Antibody variants against cytochrome c-551

The target is cytochrome c-551: MKKILIPMLALGGALAMQPALAQDGEALFKSKPCAACHSVDTKMVGPALKEVAAKNAGVEGAADTLALHIKNGSQGVWGPIPMPPNPVTEEEAKILAEWVLSLK

The starting antibody Fv, with each chain numbered sequentially: VH: QVQLQQSGPRLVRPSQTLSLTCAISGDSGDSFVQAWSWIRQSPSRGLEWLGRTFFVGQWYNDYAVSVKSRITVNPDTSRNQFTLQLNSVTPEDTALYYCARENFVPYDFYAEYWGQGTLVTVSS VL: QSALTQPASVSGSPGQSITISCTGTSSDIGRYDYVSWYQQHPDKAPKVLLYDVSKRPSGVSSRFSGSKSGNTASLTISGLQAEDQADYHCSSFASGNETVFGGGTKLTVL

The predicted pose of the binder on its target:
């Protein structure tokens, strides 16, 4: 269910009739400063996102690990240039991580 | 045209703190991120990287495990300088100390500019 | 003990090619492609010859070339000249966000 509705959500609101407001991972990627260092297909300052997906294919817990790196930053995973912490919530980091890991 | 000029004492007694300063002049303008680092050289151990400081959204410090408990590298951007502090020195810290500026461009990671070197002797 | 292993010395005659090896581990040379080589003449600071395994900065002769396989990087100097007599140091980015150096190789030109 992609739009919607329901629910549920402690508020009345009347407004279950509004579309779901959750952003998808690509939209979050574009709305955050990620593209300054990353692209889907090509290595830039940071790795290509498809390369991140490929290296994490079949790795247990990869989504949680990547979400933690997106929120808190990482260093040394891909080389000497760190990824600094990003201005995202835990939920946004999880959405981004799952989107990145879905790339082929 | 980037030049690194070192200053600091050449004799330090055991258990004291070694402090060196590196002043940077000029600017290459071709690096995306630059790190300010210290490297030392001795006949018995050759070149030994000690640590670096650099800014990517925030300041980072990387230190060699062998000295991590004793080292601090501090930038002073207002004076275009950076310092090394190495606490609790022993004669094993006797070496020729270099400051260096490392380049961090996409796909480029190396120490491009080096200071002239300062020979520091640690002895009683 | 240096973190990367180089032969202590190597020699060659003018016009020959020589190769200096630099062996690390899966935590440095085997993990990253951030290997550099430095030339050092007596009483001088090191000068970069190669970075990122095989790239040459502007002004460095094409006689210097680099490669790696597995945990071992190599510097090759072709067309050896008297002024190539110097110490040569390899370095690599390593796990733990360190830079590590080899012990250095003294090249003698006979």
């Amino acid at each position: 269910m992609k739009k919607i509705l329901i629910p549920m959500l402690a508020l009345g609101g009347a407004l279950a009739m509004q579309p779901a407001l959750a952003q998808d991972g690509e939209a979050l990627f574009k709305s955050k400063p990620c593209a300054a260092c990353h692209s889907v297909d090509t290595k830039m300052v940071g790795p290509a996102l498809k390369e991140v997906a490929a290296k994490n294919a079949g790795v247990e817990g990869a989504a949680d690990t990547l979400a933690l790196h997106i929120k808190n930053g990482s260093q040394g995973v891909w080389g000497p240039i760190p990824m600094p912490p990003n201005p995202v919530t835990e939920e946004e980091a999880k959405i981004l991580a799952e989107w990145v890991l879905s790339l082929k | 045209q980037v030049q690194l000029q070192q200053s600091g004492p050449r004799l330090v007694r055991p258990s004291q703190t070694l402090s060196l300063t590196c002043a940077i002049s000029g600017d290459s303008g071709d690096s995306f991120v630059q790190a300010w680092s210290w490297i030392r050289q001795s006949p018995s151990r050759g070149l030994e990287w000690l640590g670096r400081t650099f800014f990517v959204g925030q300041w980072y410090n990387d230190y060699a495990v062998s000295v991590k408990s004793r080292i601090t590298v501090n930038p002073d951007t207002s004076r275009n300088q950076f310092t090394l502090q190495l606490n609790s020195v022993t004669p094993e810290d006797t070496a020729l100390y270099y400051c260096a500026r490392e380049n961090f461009v996409p796909y480029d990671f190396y120490a491009e500019y080096w200071g002239q070197g300062t020979l520091v002797t640690v002895s009683s | 003990q240096s973190a990367l292993t180089q032969p202590a010395s190597v020699s060659g005659s003018p016009g020959q090619s020589i190769t200096i090896s630099c062996t690390g581990t899966s935590s440095d040379i085997g993990r990253y492609d951030y290997v550099s080589w430095y030339q050092q003449h007596p009483d001088k600071a090191p000068k970069v010859l190669l970075y990122d395994v095989s790239k040459r900065p502007s002004g460095v002769s094409s006689r210097f070339s680099g490669s790696k396989s597995g945990n071992t990087a190599s510097l090759t100097i072709s067309g050896l000249q008297a002024e190539d007599q110097a110490d040569y140091h390899c370095s690599s980015f390593a796990s733990g966000n360190e830079t590590v150096f080899g012990g250095g190789t003294k090249l003698t030109v006979l």

All structures and binding effects described here are computed, not measured.

The first mutant is heavy-chain p.Val56Leu + p.Pro106Asp, and predicted affinity rises. In CDR-H2, the longer leucine keeps valine's contact with target Pro82 and also reaches Pro84. In CDR-H3, Asp106 gives up proline's contact with target Val45 and only grazes Lys43, while heavy-chain Tyr107 takes over against Val45. Either edit could be responsible, and both are carried forward.

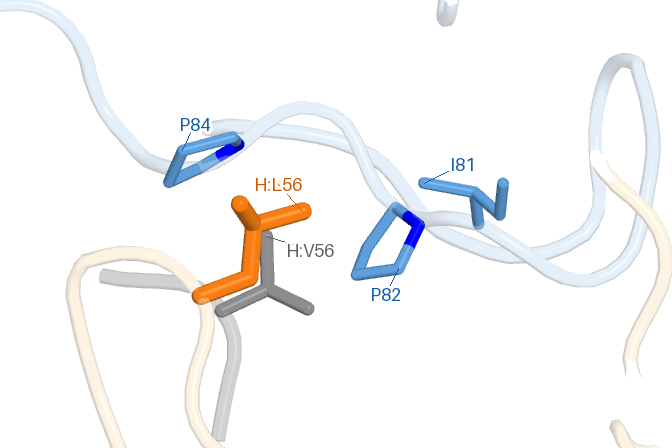
Heavy-chain p.Val56Leu, with the old side chain gray, the new one orange, and target Ile81, Pro82 and Pro84 blue. Only one of the repeated predictions is pictured each time, with dashes for its possible hydrogen bonds; the text goes by what most predictions agree on, which may be fewer bonds.

Adding heavy-chain p.Phe32Ile + p.Tyr60Phe to the best design so far gives a large predicted loss. Phe32 rests on target Val45 and Tyr60 on target Pro82 before the edits, which shrink one side chain and remove the other's hydroxyl. The mutant cannot be placed reliably, so its contacts are unknown.

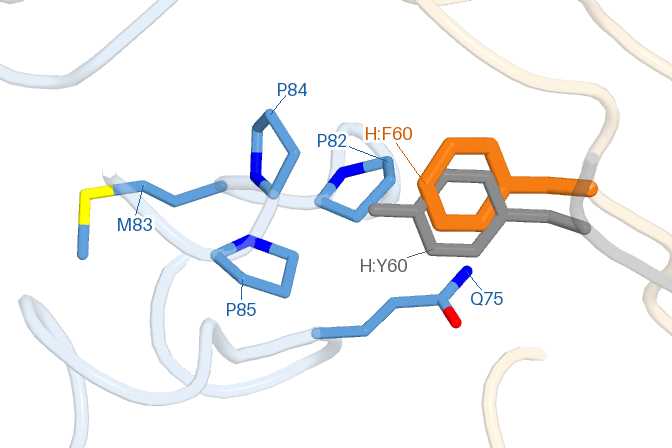
Heavy-chain p.Tyr60Phe beside target Gln75 and Pro82 to Pro85.

With heavy-chain p.Tyr60Ile + light-chain p.Phe93Trp, predicted affinity falls sharply. Isoleucine replaces the ring beside target Pro82, and tryptophan enlarges the one lying on target Gly76, Gly79 and Pro80. Crowding is plausible, but there is no dependable structure to check.

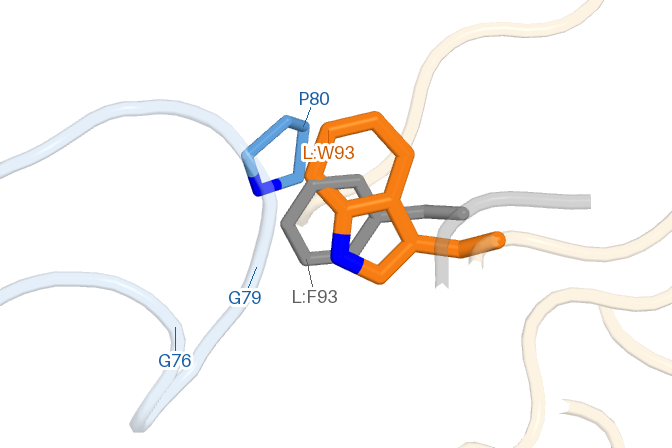
Light-chain p.Phe93Trp against target Gly76, Gly79 and Pro80.

Heavy-chain p.Phe109Ile + light-chain p.Phe93Leu is expected to reduce affinity greatly. Both phenylalanines press on target Pro80. Flat aromatic faces often suit proline, and branched side chains may be poor substitutes, though the mutant's placement is uncertain.

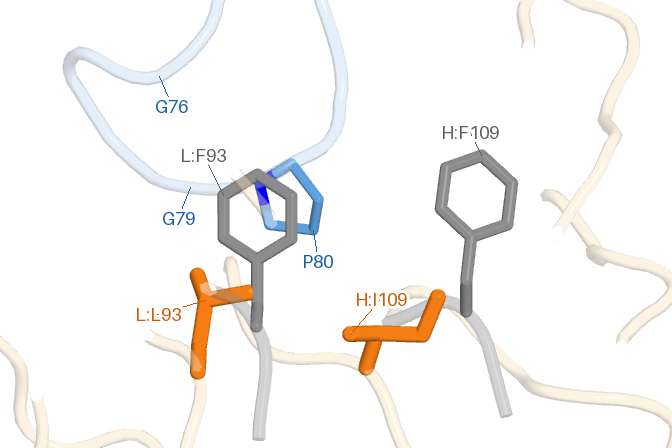
Light-chain p.Phe93Leu + heavy-chain p.Phe109Ile around target Gly76, Gly79 and Pro80.

Heavy-chain p.Phe104Trp + light-chain p.Arg31Leu brings a steep predicted loss. Tryptophan adds bulk where Phe104 meets target Ile81, and leucine's side chain cannot replace arginine's hydrogen bond to the target Gly76 backbone. No convincing complex emerges to show which matters.

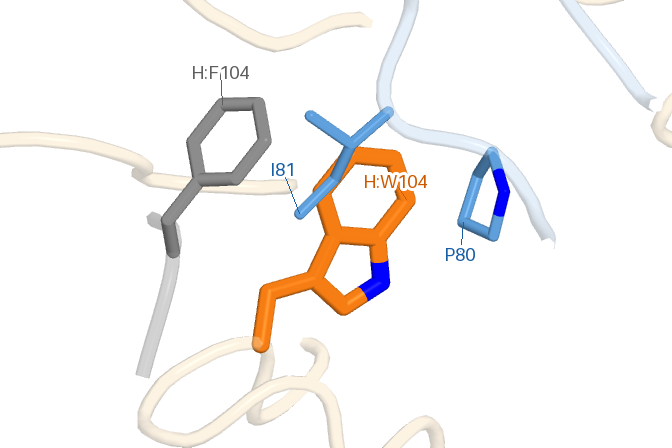
Heavy-chain p.Phe104Trp near target Pro80 and Ile81.

For heavy-chain p.Tyr60Phe + light-chain p.Arg31Asp, predicted affinity falls a long way. A ring remains at the position that meets target Pro82, but aspartate is short, negative and unable to donate a hydrogen bond to target Gly76. With the binding geometry unresolved, this explanation is tentative.

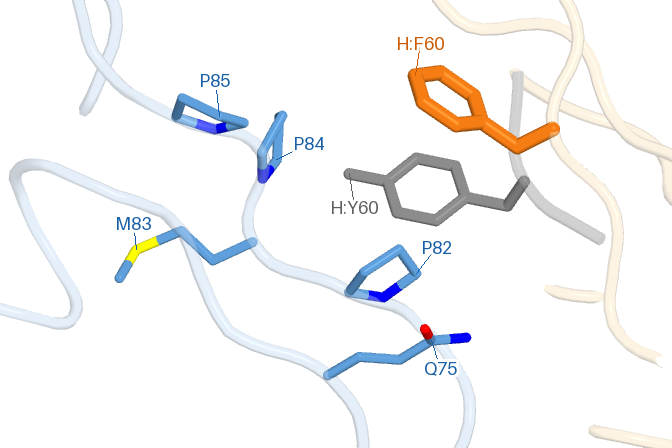
Heavy-chain p.Tyr60Phe laid onto the earlier design's pose, near target Gln75 and Pro82 to Pro85.

Next comes heavy-chain p.Leu56Ile + light-chain p.Asn97Tyr, a large predicted loss. The side chain touching target Pro82 and Pro84 now branches closer to its backbone, and a bulky ring replaces the small amide beside target Gln75. Either could spoil the fit, which is not modelled reliably.

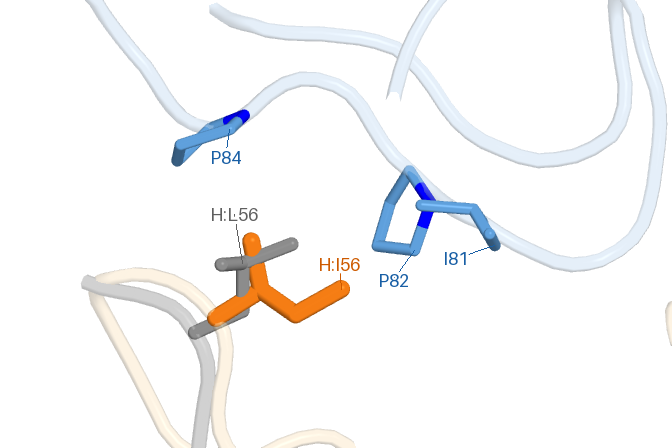
Heavy-chain p.Leu56Ile with target Ile81, Pro82 and Pro84.

Heavy-chain p.Tyr107Asp + p.Phe109Tyr is expected to reduce affinity. Tyr107 lies along target Lys43, Met44 and Val45 and hydrogen-bonds to the Met44 backbone, whereas Asp107 reaches only Lys43, forming a salt bridge. Position 109 stays on target Pro80. The charge pair probably does not repay the ring's broad coverage, although the other edit may contribute.

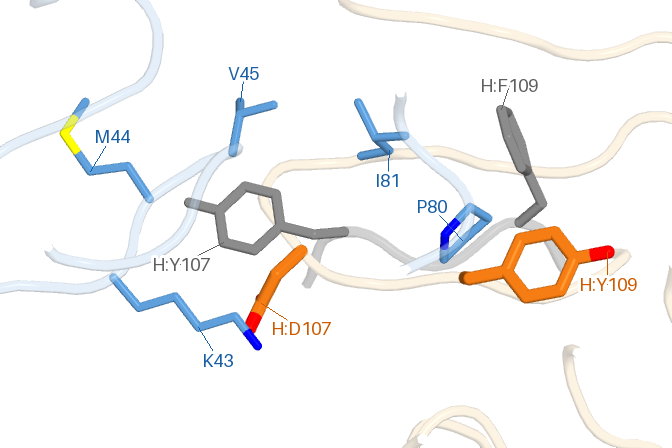
Heavy-chain p.Tyr107Asp + p.Phe109Tyr with target Lys43 to Val45, Pro80 and Ile81.

After heavy-chain p.Tyr60Phe + light-chain p.Tyr32Ser, predicted affinity falls steeply, with no trustworthy pose. Tyr32 hydrogen-bonds to the target Gly76 backbone and covers Trp78 and Gly79, a span serine probably cannot match. The repeated losses with p.Tyr60Phe also cast suspicion on that edit, but it has not appeared alone.

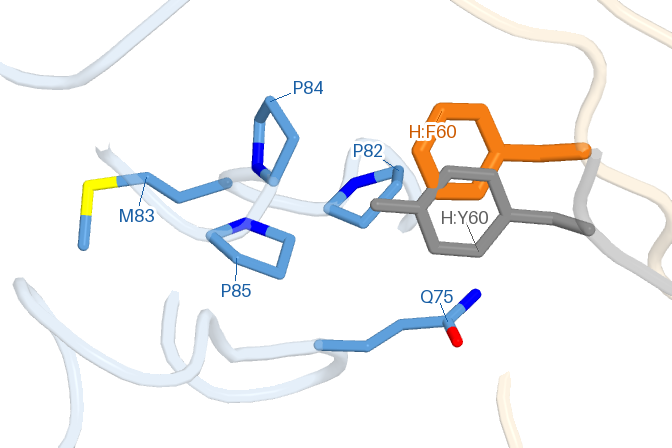
Heavy-chain p.Tyr60Phe facing target Gln75 and Pro82 to Pro85.

Light-chain p.Arg31Met + p.Asn97Gln produces a major predicted loss. Methionine lacks the polar tip that arginine offers target Gly76, and glutamine lengthens the amide beside target Gln75. The new contacts are too uncertain to identify a cause.

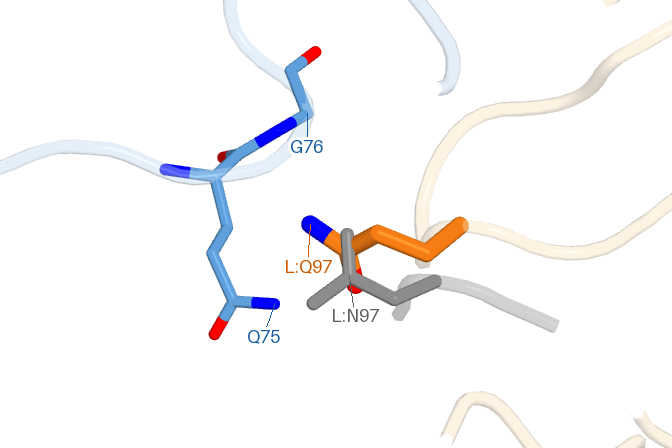
Light-chain p.Asn97Gln beside target Gln75 and Gly76.

Heavy-chain p.Tyr107Glu + light-chain p.Phe93Asn is expected to reduce affinity severely. Polar side chains replace the rings lying on target Lys43 to Val45 and on Gly76, Gly79 and Pro80. Losing aromatic surface at both patches may be why no clear binding mode appears.

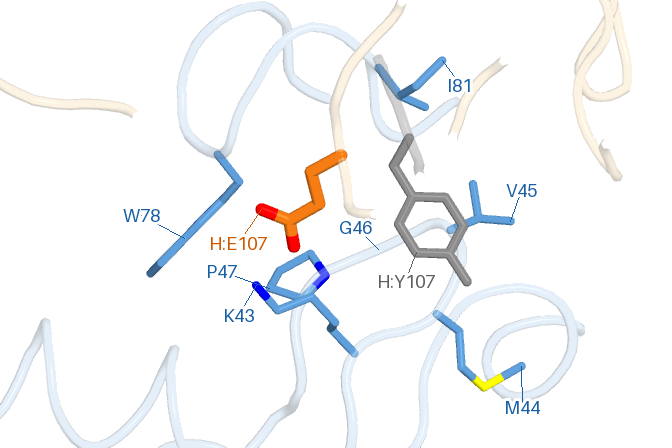
Heavy-chain p.Tyr107Glu with target Lys43 to Pro47, Trp78 and Ile81.

Heavy-chain p.Phe32Ile + p.Phe104Tyr gives a predicted gain. Ile32 keeps the contact with target Val45. Tyr104 retains target Ile81, adds Val45 and hydrogen-bonds to its backbone, suggesting that a hydroxyl is useful beside this hydrophobic patch. The binder also shifts: heavy-chain Phe54 and Leu56 leave target Pro82, while heavy-chain Val33 and Phe54 meet Ile81. Neither edit is isolated, but Ile32, earlier part of a loss, is tolerated in this pairing. This becomes the best design so far.

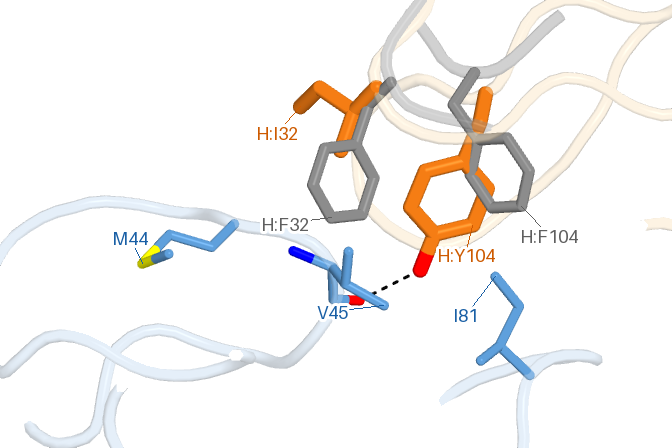
Heavy-chain p.Phe32Ile + p.Phe104Tyr near target Met44, Val45 and Ile81, with the old binder laid onto the new pose.

With heavy-chain p.Asp108Trp + light-chain p.Tyr34Phe, predicted affinity falls sharply. Asp108 only brushes target Pro80, while Tyr34 leans on target Trp78 and hydrogen-bonds to its backbone. The added bulk or the missing hydroxyl could be at fault, but the mutant has no reliable pose.

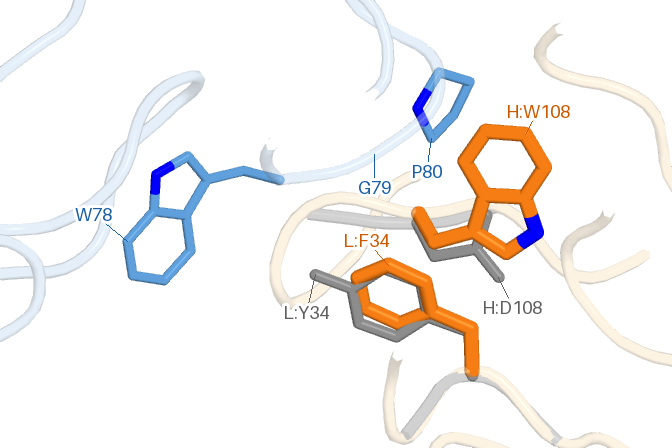
Light-chain p.Tyr34Phe + heavy-chain p.Asp108Trp laid onto the earlier design's pose, by target Trp78 to Pro80.

Light-chain p.Tyr34Val + p.Asn97Thr yields a large predicted loss. In the best design so far, these residues hydrogen-bond to the target backbone at Trp78 and Pro80, respectively. The shorter replacements may not reach, though their placement is in doubt.

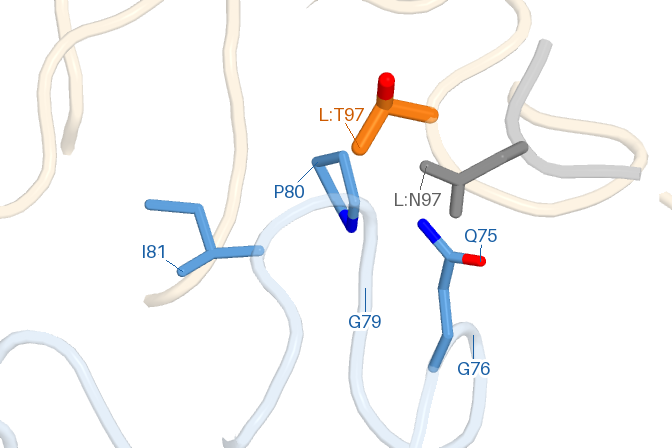
Light-chain p.Asn97Thr laid onto the earlier design's pose, by target Gln75, Gly76 and Gly79 to Ile81.

Heavy-chain p.Tyr104Phe + light-chain p.Tyr34Leu is expected to reduce affinity greatly. Phe104 still touches target Val45 and Ile81 but loses the backbone hydrogen bond. Leu34 loses the bond to target Trp78 and only skims it. Heavy-chain Tyr107 also loses its bond to target Ala48, and light-chain Lys55 nears the like-charged target Lys43. Together, these changes suggest that hydrophobic contact alone cannot replace the tyrosines.

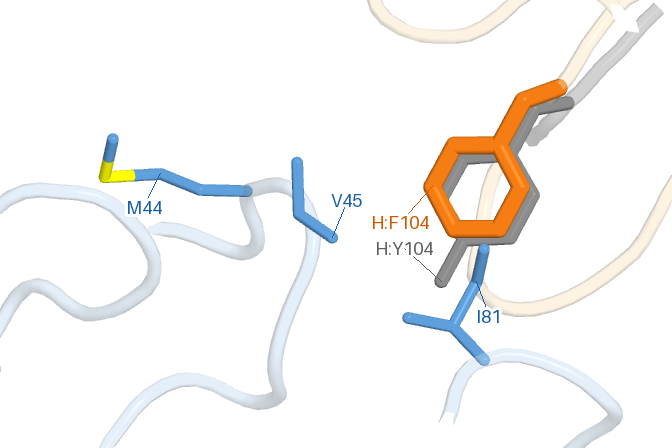
Heavy-chain p.Tyr104Phe beside target Met44, Val45 and Ile81.

Heavy-chain p.Tyr107Val + light-chain p.Phe93Val leads to a steep predicted loss. Since the shift, Tyr107 nestles among target Lys43, Gly46, Pro47 and Trp78, hydrogen-bonding to Glu51 and the Ala48 backbone, while Phe93 covers target Gly79 and Pro80. Valine is probably too small for either role, and no credible complex results.

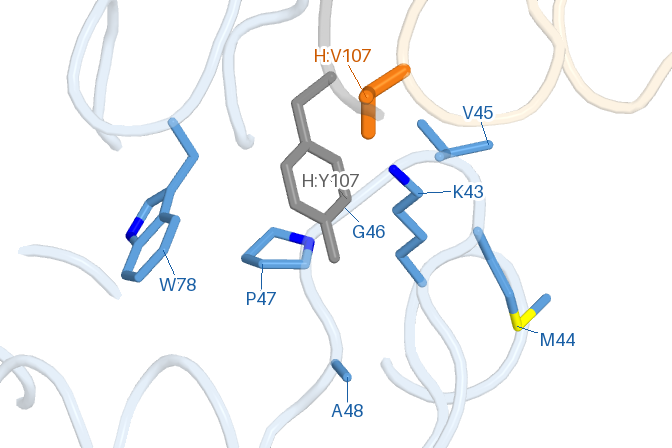
Heavy-chain p.Tyr107Val among target Lys43 to Ala48 and Trp78.

With heavy-chain p.Phe54Tyr + light-chain p.Asn97Glu, predicted affinity rises. Tyr54 sits on target Ile81, as phenylalanine does. Glu97 loses asparagine's hydrogen bond to the target Pro80 backbone and makes only glancing contact with Gln75 and Pro80. The contacts do not explain the gain, but both edits join the best design so far.

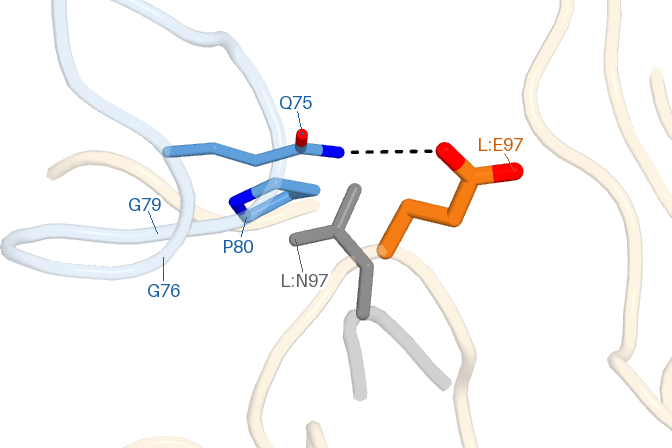
Light-chain p.Asn97Glu near target Gln75, Gly76, Gly79 and Pro80.

Heavy-chain p.Asp106Gly + light-chain p.Glu97Asn gives a large predicted loss. Asp106 by now forms a salt bridge with target Lys43, whereas glycine merely grazes Met44. Asn97 regains its hydrogen bond to target Pro80. Losing the salt bridge is a plausible cause, though the reversion at 97 may also cost something.

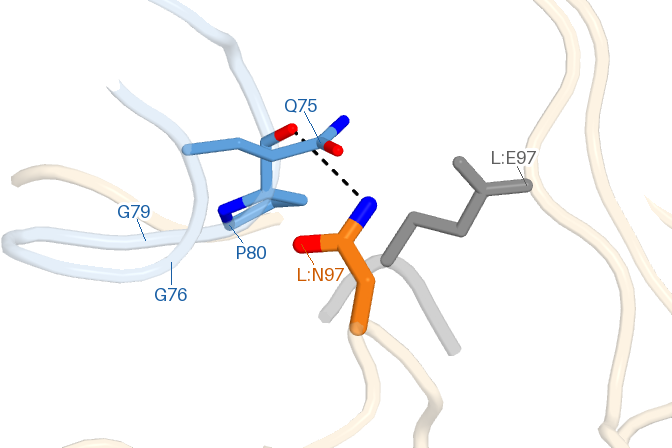
Light-chain p.Glu97Asn near target Gln75, Gly76, Gly79 and Pro80.

The best design overall combines heavy-chain p.Phe32Ile + p.Phe54Tyr + p.Val56Leu + p.Phe104Tyr + p.Pro106Asp with light-chain p.Asn97Glu. It shows a large predicted gain over the start, and its interface is modelled with confidence.

Its sequence: VH: QVQLQQSGPRLVRPSQTLSLTCAISGDSGDSIVQAWSWIRQSPSRGLEWLGRTYFLGQWYNDYAVSVKSRITVNPDTSRNQFTLQLNSVTPEDTALYYCARENYVDYDFYAEYWGQGTLVTVSS VL: QSALTQPASVSGSPGQSITISCTGTSSDIGRYDYVSWYQQHPDKAPKVLLYDVSKRPSGVSSRFSGSKSGNTASLTISGLQAEDQADYHCSSFASGEETVFGGGTKLTVL

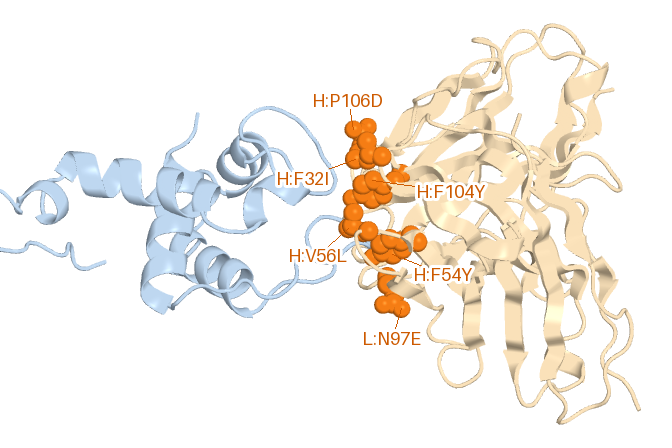
The whole final complex, with the target pale blue, the binder pale orange and side chains that differ from the start as orange spheres.

Against this target, the predictions favor a binder that covers the loops around Val45 and Pro80 while hydrogen-bonding to their backbones. On the heavy chain, that means tyrosine at 104 to bridge target Val45 and Ile81, tyrosine at 107 to bond with target Ala48 and Glu51, and aspartate at 106 to pair with target Lys43. Heavy-chain Ile32, Val33, Tyr54 and Leu56 supply hydrophobic surface for the patch formed by target Met44, Val45 and Ile81.

They also favor phenylalanine rings at heavy-chain 109 and light-chain 93 against target Pro80, with long hydrogen-bond donors nearby: light-chain Arg31 and Tyr32 for target Gly76, and light-chain Tyr34 for target Trp78. They disfavor shrinking the central aromatic residues, removing those donors or trading heavy-chain Tyr107 for an acid. Every mutant that adds tryptophan or alters heavy-chain Tyr60 also shows a predicted loss. Because all edits come in pairs, these preferences are firmer as a pattern than for any single position.